Design review: a three-helix-face minibinder against a DUF866 domain protein

The target is a DUF866 domain-containing protein from Panheteroptera, possibly one domain of the full protein. Everything reported here, structures and binding effects alike, was computed; nothing was measured.

Target sequence: MVKIALNLTAEVENIVELYTSPEYEWNLKLRCTSCNEADDKWHAINPDEEVQGKGGPGSFNFQMKCKFCSNVSTIDIVKDSIRHITAKENGMIENQTIAVFDCRGVEPVAFDPQSDWIAKSEGGYTFESVDFGDDENGDAWFGYDDLAKVSVSVADLKGSFERV

The site combined strands with nearby loops. Its centre was aromatic and fairly flat, with Phe127, Trp141, Phe142 and Tyr144 beside the small Gly143. Acidic residues surrounded it: Glu11 and Glu13 on strands, Asp134, Asp135, Asp139 and Asp156 in loops.

The binder was a 90-residue helical minibinder.

Starting binder sequence: QYSPEKLRKLFRVQLKKLIEKYGLNAKRIRIFFEKAKKGDEITINDVVNELAKAAKEAGLSKEKTRELAREFSYLYNKYIPQIDEYLKEQ

In silico complex, binder last:
Amino acid sequence: MVKIALNLTAEVENIVELYTSPEYEWNLKLRCTSCNEADDKWHAINPDEEVQGKGGPGSFNFQMKCKFCSNVSTIDIVKDSIRHITAKENGMIENQTIAVFDCRGVEPVAFDPQSDWIAKSEGGYTFESVDFGDDENGDAWFGYDDLAKVSVSVADLKGSFERV
Amino acid sequence: QYSPEKLRKLFRVQLKKLIEKYGLNAKRIRIFFEKAKKGDEITINDVVNELAKAAKEAGLSKEKTRELAREFSYLYNKYIPQIDEYLKEQ
Repeated sequence: MVKIALNLTAEVENIVELYTSPEYEWNLKLRCTSCNEADDKWHAINPDEEVQGKGGPGSFNFQMKCKFCSNVSTIDIVKDSIRHITAKENGMIENQTIAVFDCRGVEPVAFDPQSDWIAKSEGGYTFESVDFGDDENGDAWFGYDDLAKVSVSVADLKGSFERV
Repeated sequence: QYSPEKLRKLFRVQLKKLIEKYGLNAKRIRIFFEKAKKGDEITINDVVNELAKAAKEAGLSKEKTRELAREFSYLYNKYIPQIDEYLKEQ
């Protein structure tokens, strides 16, 4: 079992905090570590879902069987690893861990932000339904802080994976 | 100073210029506002979201989209609060 951190970078304007809502599902592309094959499907991983593990007492958030080599693999989102991401004074979110995945037999290779994000502005406004786009790899959101009367944005949101 | 009707006209003229400046699809934006008039309350954030979608459709860079959002925010704050204040005093 390997722990893989998802690290985020982004450029922000007048945003101090970015995080996932309780409804958020983690959209990942996966590569089988047994045969090194990856499919092009996005897999949604729900932190509240339980899939019973075979031959063990534990449960997992996600399970799949590799369509190339038949190896059974699992992902579990490490409890208490999900974090709020904070912007620095320079308007950057710089390589901050947002979640850790406990992976067996697979590793994540891509992340798609999608929707159901929450952002907090520098002026104290909370955006409860931030959407980075409908299309694959949408990476930008633009809004307006009605308390501070200024525009806000999160752009070039990118995920990378790091073994921890 | 200016009446609410004059302020609305000035806002509309300036918004049209902004749409043209950034090459946005004016029909898309007009349809958005027509739907809003049919009883749906819209927020300024809803308008910014729609302008950003129009900017993406028009192929603007993220930097240009930020500029558009800032210019719209300035335009909104120049005219719309004055109208709201007039209506509250009436």

Its helices 3 and 4 faced the target. On helix 3, Ile44, Asn45, Val48 and Ala52 lay against the aromatic centre, while Lys56 paired with Asp135. On helix 4, Lys62, Arg66 and Arg70 met acidic residues, Thr65 touched Phe142, and Ser73 and Asn77 reached Tyr144. Each mutant below was compared with the template, meaning the best design so far.

1. The first mutant carried N45Q + R70M. In the template, Asn45 on helix 3 sat against target Phe127 and its side chain hydrogen-bonded to the backbone of Tyr144; Arg70 on helix 4 formed a salt bridge with Glu13. With both swaps made, binding to the target was predicted to go down, and the template stayed as it was. The mutant's modelled pose was too uncertain to read new contacts from. Methionine cannot replace arginine's charge opposite Glu13, which may have contributed, but the swaps were not separated.

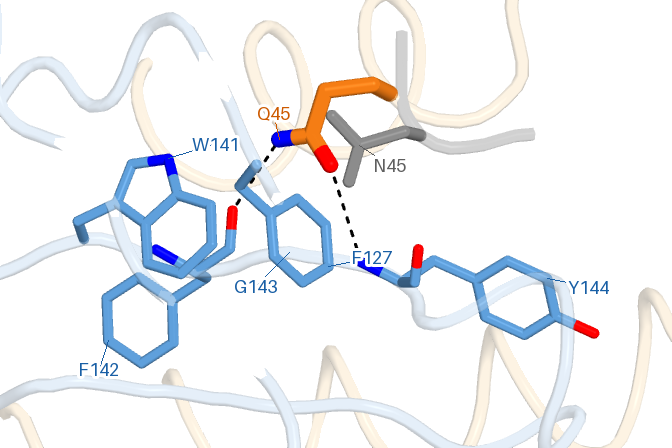
Close-up of N45Q near target residues Phe127, Trp141, Phe142, Gly143 and Tyr144, with the old side chain gray, the new one orange and the target's residues blue. The close-ups each come from a single predicted structure, whose polar contacts are dashed; the text counts only contacts that most of the models share.

2. The next mutant combined V48Q + K56F + R66E. Val48 had rested on target Phe142 and Gly143, Lys56 had paired with Asp135, and Arg66 had bridged Glu11, touched Phe142 and hydrogen-bonded to Ser153. Predicted affinity for this variant went down by a large margin, so the template was kept. No trustworthy pose emerged. A likely factor was charge: R66E put an acid where the target already had Glu11, and K56F removed a positive charge facing Asp135.

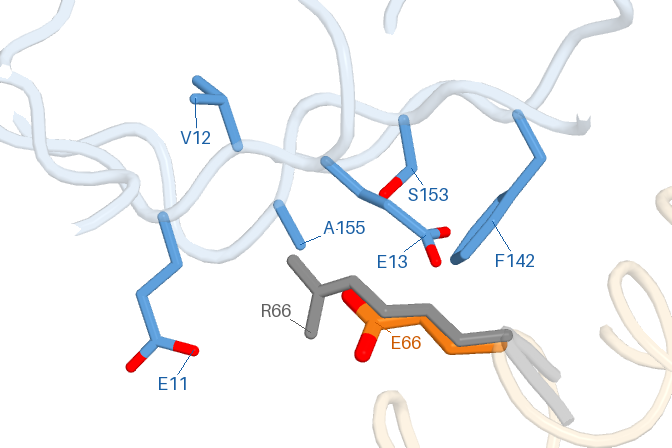
Close-up of R66E, laid onto the earlier design's pose, near target residues Glu11, Val12, Glu13, Phe142, Ser153 and Ala155.

3. This mutant carried N49T + E57K, both on helix 3. Asn49 had made only slight contact with target Trp141, Phe142 and Gly143, and Glu57 had no lasting contact. Carrying the pair, the complex was predicted to be more stable than the running best, and it became the new template. Thr49 now hydrogen-bonded through its side chain to the backbone of Phe142, a plausible source of the gain. Lys57 still touched nothing steadily, though its share cannot be ruled out.

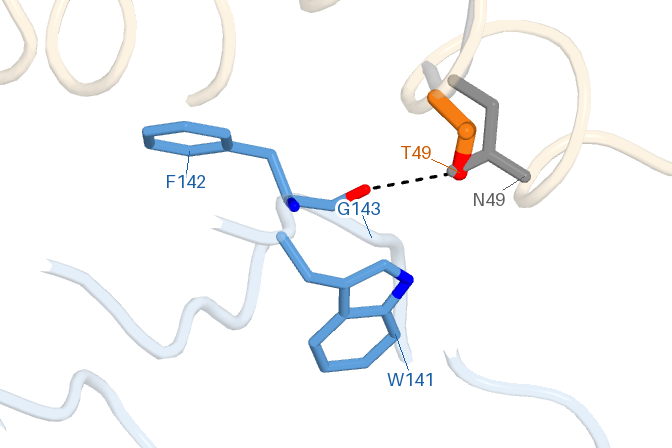
Close-up of N49T near target residues Trp141, Phe142 and Gly143.

4. Here the swaps were V48A + R66H + R70K. In the new template Val48 lay against target Gly143 and Tyr144, Arg66 against Glu13, and Arg70 held its salt bridge with Glu13. The model rendered this binder far less sticky toward the target, and the template stood. Its contacts could not be read reliably. Alanine offers less nonpolar surface than valine, and histidine is a weaker positive partner than arginine; either could have hurt.

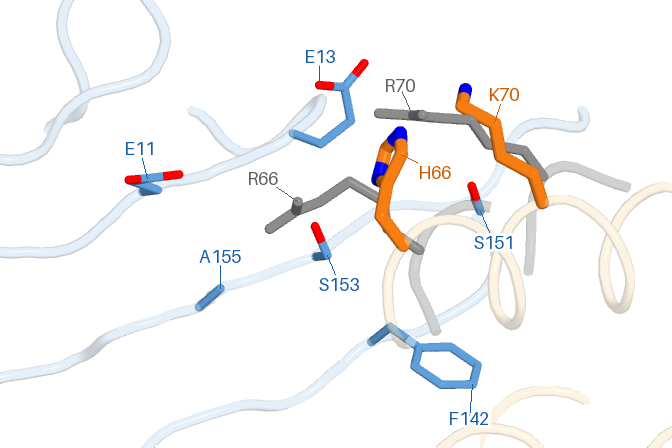
Close-up of R66H and R70K near target residues Glu11, Glu13, Phe142, Ser151, Ser153 and Ala155.

5. V48A returned, this time with K56R. Val48 still covered target Gly143 and Tyr144, and Lys56 still paired with Asp135. The takeaway for V48A + K56R was a large predicted deterioration in binding, and the template did not change. Again the pose was unreliable. Since arginine keeps the positive charge at 56, the lost bulk at 48 is a reasonable suspect, but no mutant tested V48A alone.

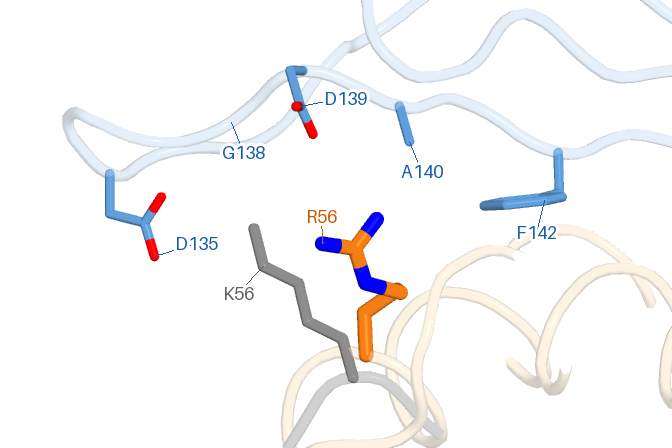
Close-up of K56R near target residues Asp135, Gly138, Asp139, Ala140 and Phe142.

6. N45S was made alone. Asn45 had touched target Phe127 and hydrogen-bonded to the backbone of Tyr144. With N45S, binding was predicted to improve, and the serine was carried forward. Ser45 kept that hydrogen bond and moved its packing to Gly143 and Tyr144. A smaller polar side chain probably suited this spot because it allowed close contact without giving up the bond.

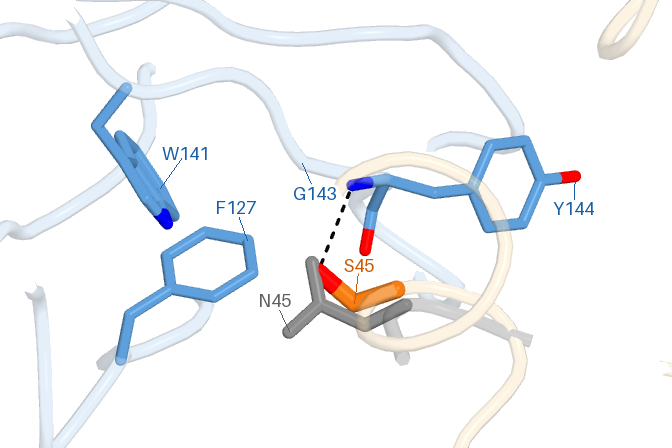
Close-up of N45S near target residues Phe127, Trp141, Gly143 and Tyr144.

7. R66L was also a single swap. Arg66 had formed a salt bridge with target Glu11 and lain against Glu13. With leucine there instead, binding to the target was predicted to go down sharply, and the template remained. Leu66 touched Glu13 and Phe142, but the salt bridge was gone, and Ser45 lost its contact with Gly143. Greasy contact with Phe142 apparently did not make up for an uncharged side chain beside two acids.

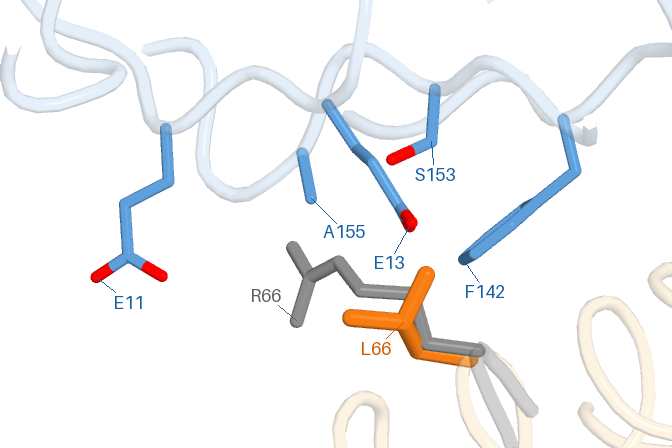
Close-up of R66L near target residues Glu11, Glu13, Phe142, Ser153 and Ala155.

8. P81S + Q82N + L87I fell in the loop after helix 4 and in helix 5. None of the three original residues had a steady target contact. Predicted affinity for this variant stayed about the same, and the template was retained. Ser81 came only marginally near target Lys149, while the unchanged Asn77 gained packing against that lysine. Swaps this far from the main contacts had little to alter directly.

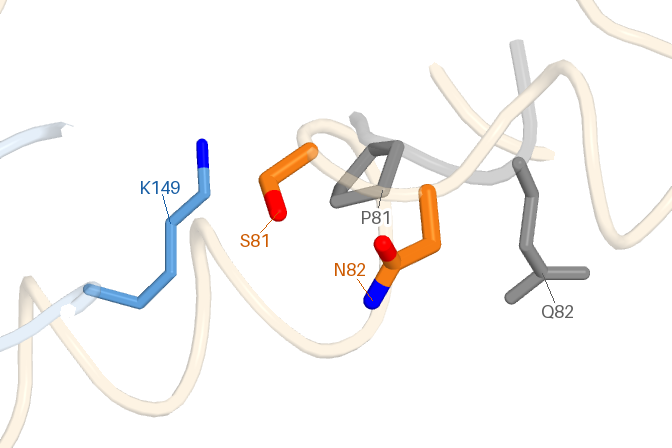
Close-up of P81S and Q82N near target residue Lys149.

9. P81S came back with D84N, a swap at helix 5. Neither Pro81 nor Asp84 had touched the target steadily. Carrying both, the complex was predicted to be more stable than the running best, so both became part of the template. Neither new side chain made a steady contact, so the interface does not explain the gain, and the two swaps cannot be given separate shares.

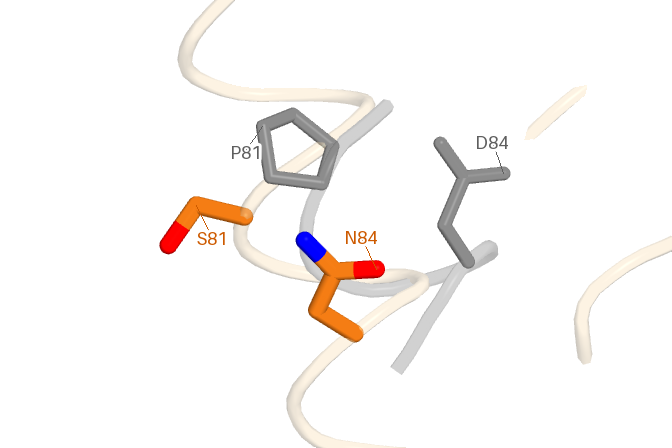
Close-up of P81S and D84N, with no target residue close enough to be drawn.

10. K9E + E20K + I44V paired two swaps on helix 1 with one at the interface. Lys9 and Glu20 had no steady target contact; Ile44 lay against target Tyr144. The model rendered this binder far less sticky toward the target, and the template was unchanged. Val44 still packed on Tyr144, so the contacts leave the size of the drop unexplained.

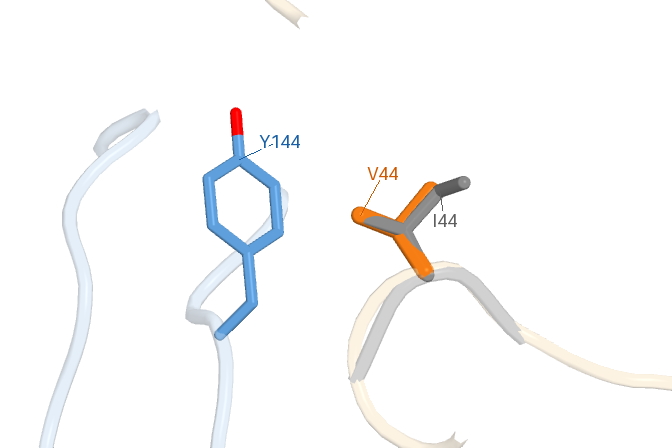
Close-up of I44V near target residue Tyr144.

11. K9E + I44V repeated that mutant without E20K. The starting contacts were the same: none for Lys9, Tyr144 for Ile44. The takeaway was that predicted binding deteriorated, though without the large drop seen before, and the template stayed. Val44 kept its place on Tyr144 and Arg66 gained contact with Phe142. Nothing visible at the interface accounts for the loss.

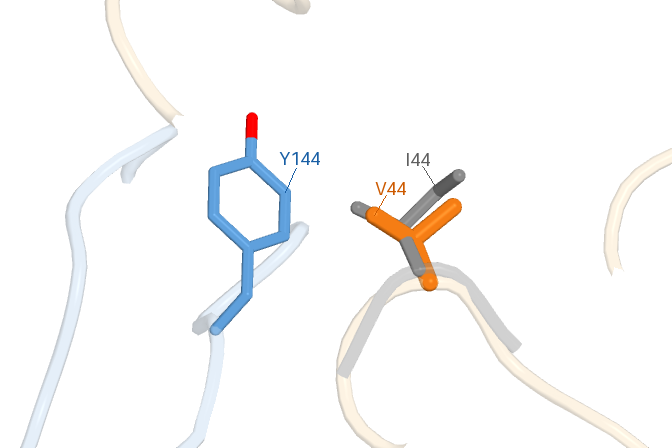
Close-up of I44V, in the mutant without E20K, near target residue Tyr144.

12. K56E + R66K changed two basic positions. Lys56, in this template, came only loosely near target Glu136 and Gly138, while Arg66 bridged Glu11. With these swaps, binding was predicted to weaken greatly, and the template was kept. Lys66 preserved the salt bridge with Glu11 and added contact with Phe142. Glu56 made only faint contact with Ala140 and Phe142, and a negative charge near the acidic loop was probably unfavorable.

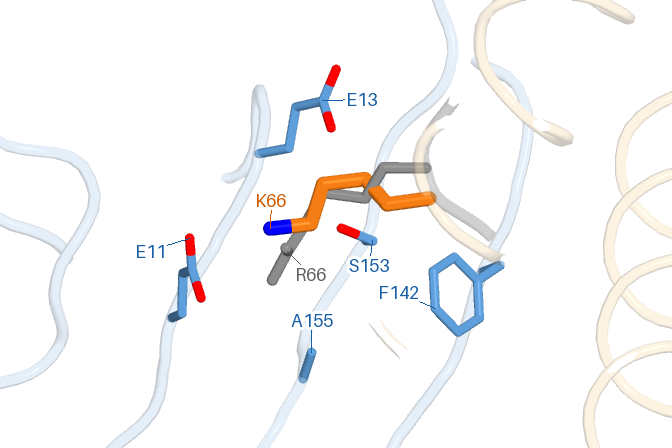
Close-up of R66K near target residues Glu11, Glu13, Phe142, Ser153 and Ala155.

13. K53H + T65W followed. Lys53 on helix 3 had sat loosely near target Asp134, and Thr65 on helix 4 had packed on Phe142. With both made, binding to the target was predicted to go down by a large margin; the template held. The pose was not dependable enough to show new contacts. Tryptophan is far larger than threonine and may not have fitted between helix and target.

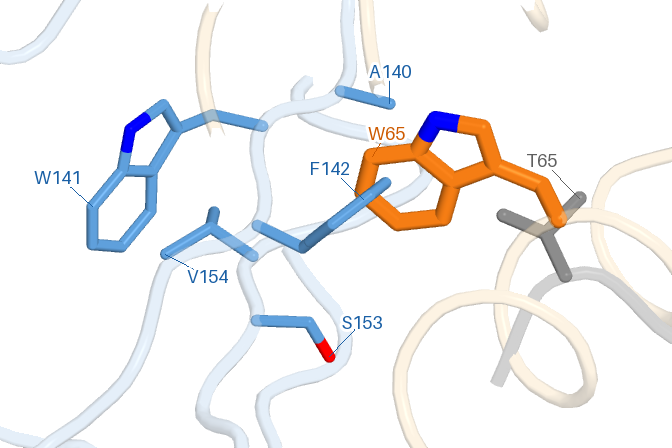
Close-up of T65W near target residues Ala140, Trp141, Phe142, Ser153 and Val154.

14. I44V + I80L + Q82N came next. Ile44 packed on target Tyr144, while Ile80 and Gln82, in the loop after helix 4, had no steady contact. Predicted affinity for this variant went up, and all three swaps entered the template. Val44 held its contact with Tyr144, Arg66 gained packing on Glu13, and Val48 lost its touch on Tyr144. These small shifts do not clearly explain the gain, but valine at 44 was evidently tolerable in this setting.

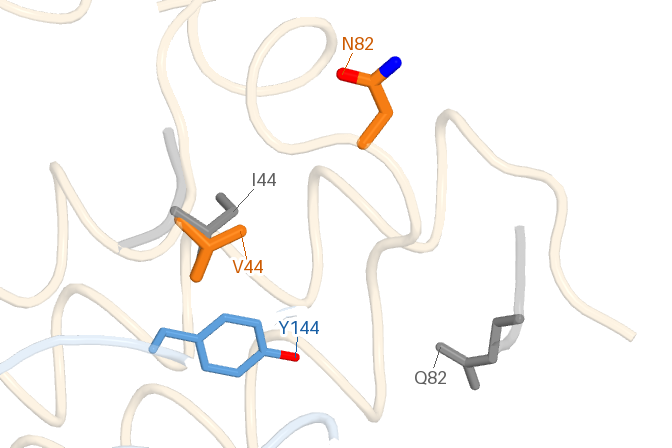
Close-up of I44V and Q82N near target residue Tyr144.

15. S73R + Y76F changed two helix 4 residues that both lay against target Tyr144. Carrying them, the complex was predicted to be far less stable than the running best, and the template was retained. No reliable pose was available. Arginine is much bulkier than serine and may have crowded Tyr144; Y76F removed a hydroxyl, but its separate effect is unknown.

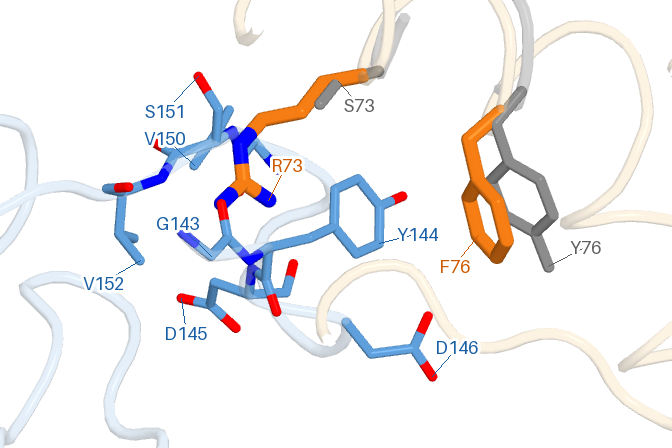
Close-up of S73R and Y76F, laid onto the earlier design's pose, near target residues Gly143, Tyr144, Asp145, Asp146, Val150, Ser151 and Val152.

16. A52V + K62R were made together. Ala52 had packed on target Phe142; Lys62 had bridged Asp139 and Asp156 and touched Ala140. The model rendered the binder far less sticky toward the target, and the template stayed. Arg62 kept both bridges and added Glu11, and Val52 still met Phe142. Elsewhere, though, Ser45 lost Tyr144, Thr49 lost its hydrogen bond to Phe142, and Lys56 lost Asp135, while Arg28 and Lys53 bridged Glu136. The larger side chains may have shifted the helices off a good fit.

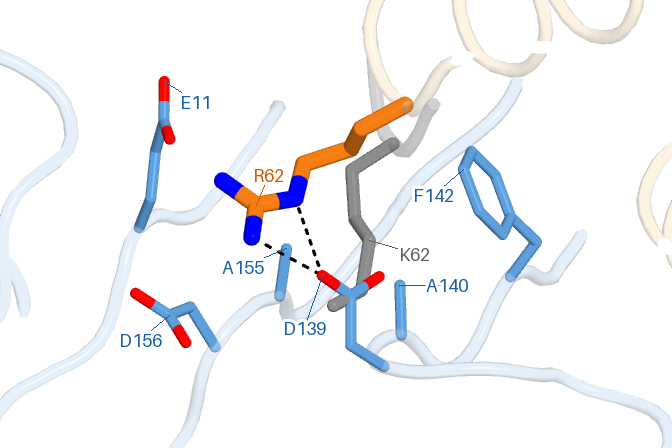
Close-up of K62R near target residues Glu11, Asp139, Ala140, Phe142, Ala155 and Asp156.

17. K62E + A69G + N77T affected helix 4 only. Lys62 had bridged target Asp139 and Asp156, Ala69 had made slight contact with Ser151, and Asn77 had hydrogen-bonded to Tyr144 and to the backbone of Lys149. The takeaway was a large predicted deterioration in binding, and the template was not replaced. Glu62 sat close to two like-charged aspartates, a probable penalty despite its hydrogen bond to the Asp156 backbone. Thr77 kept only the bond to Tyr144, and Lys56 lost its bridge to Asp135.

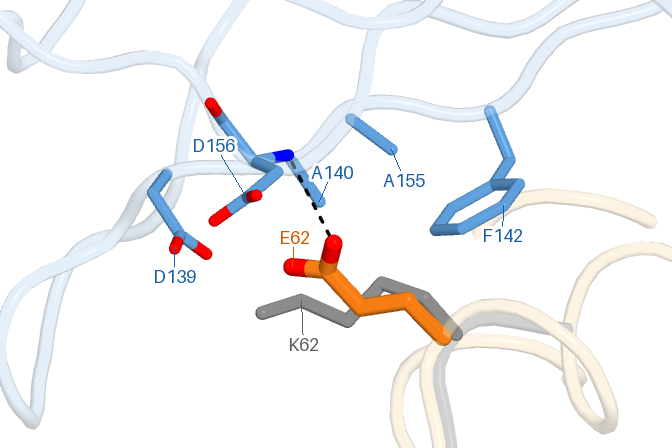
Close-up of K62E near target residues Asp139, Ala140, Phe142, Ala155 and Asp156.

The best design overall was therefore the template set by I44V + I80L + Q82N, which also held N49T, E57K, N45S, P81S and D84N. It was predicted to bind far better than the starting binder.

Final binder sequence: QYSPEKLRKLFRVQLKKLIEKYGLNAKRIRIFFEKAKKGDEITVSDVVTELAKAAKKAGLSKEKTRELAREFSYLYNKYLSNINEYLKEQ

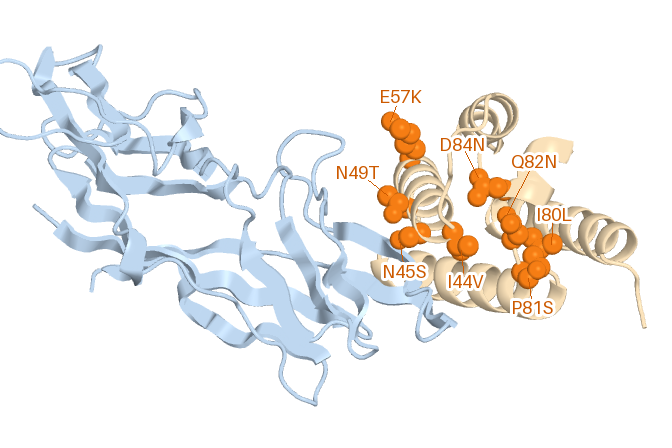
The whole final complex, target pale blue and binder pale orange, with the side chains that differ from the start as orange spheres.

What this target wants from a binder, as far as the predictions go, is a snug pair of helices with positive charge around the edge. Against the aromatic centre, they favor small or medium side chains: serine at 45, the clearest case because it was tested alone, threonine at 49 to bond with the Phe142 backbone, and valine at 48, where both mutants with alanine fell sharply alongside other swaps. Alanine at 52, threonine at 65 and serine at 73 are best left compact, though their larger replacements were never tested alone.

Around the edge, the predictions favor lysine at 56 and 62 and arginine at 66 and 70, facing Asp135, Asp139, Asp156, Glu11 and Glu13. Arginine at 66 has the firmest support, since leucine alone cost a great deal. Positive charge by itself may not be enough, because mutants with K56R, K62R, R66K or R70K also fell, always with company. Acidic side chains at 56, 62 and 66 are best avoided. Asn77 and Tyr76 merit keeping for their contacts with Tyr144. Swaps at 80, 81, 82 and 84 accompanied gains that the contacts do not explain, so they are worth testing singly before anyone builds a rule on them.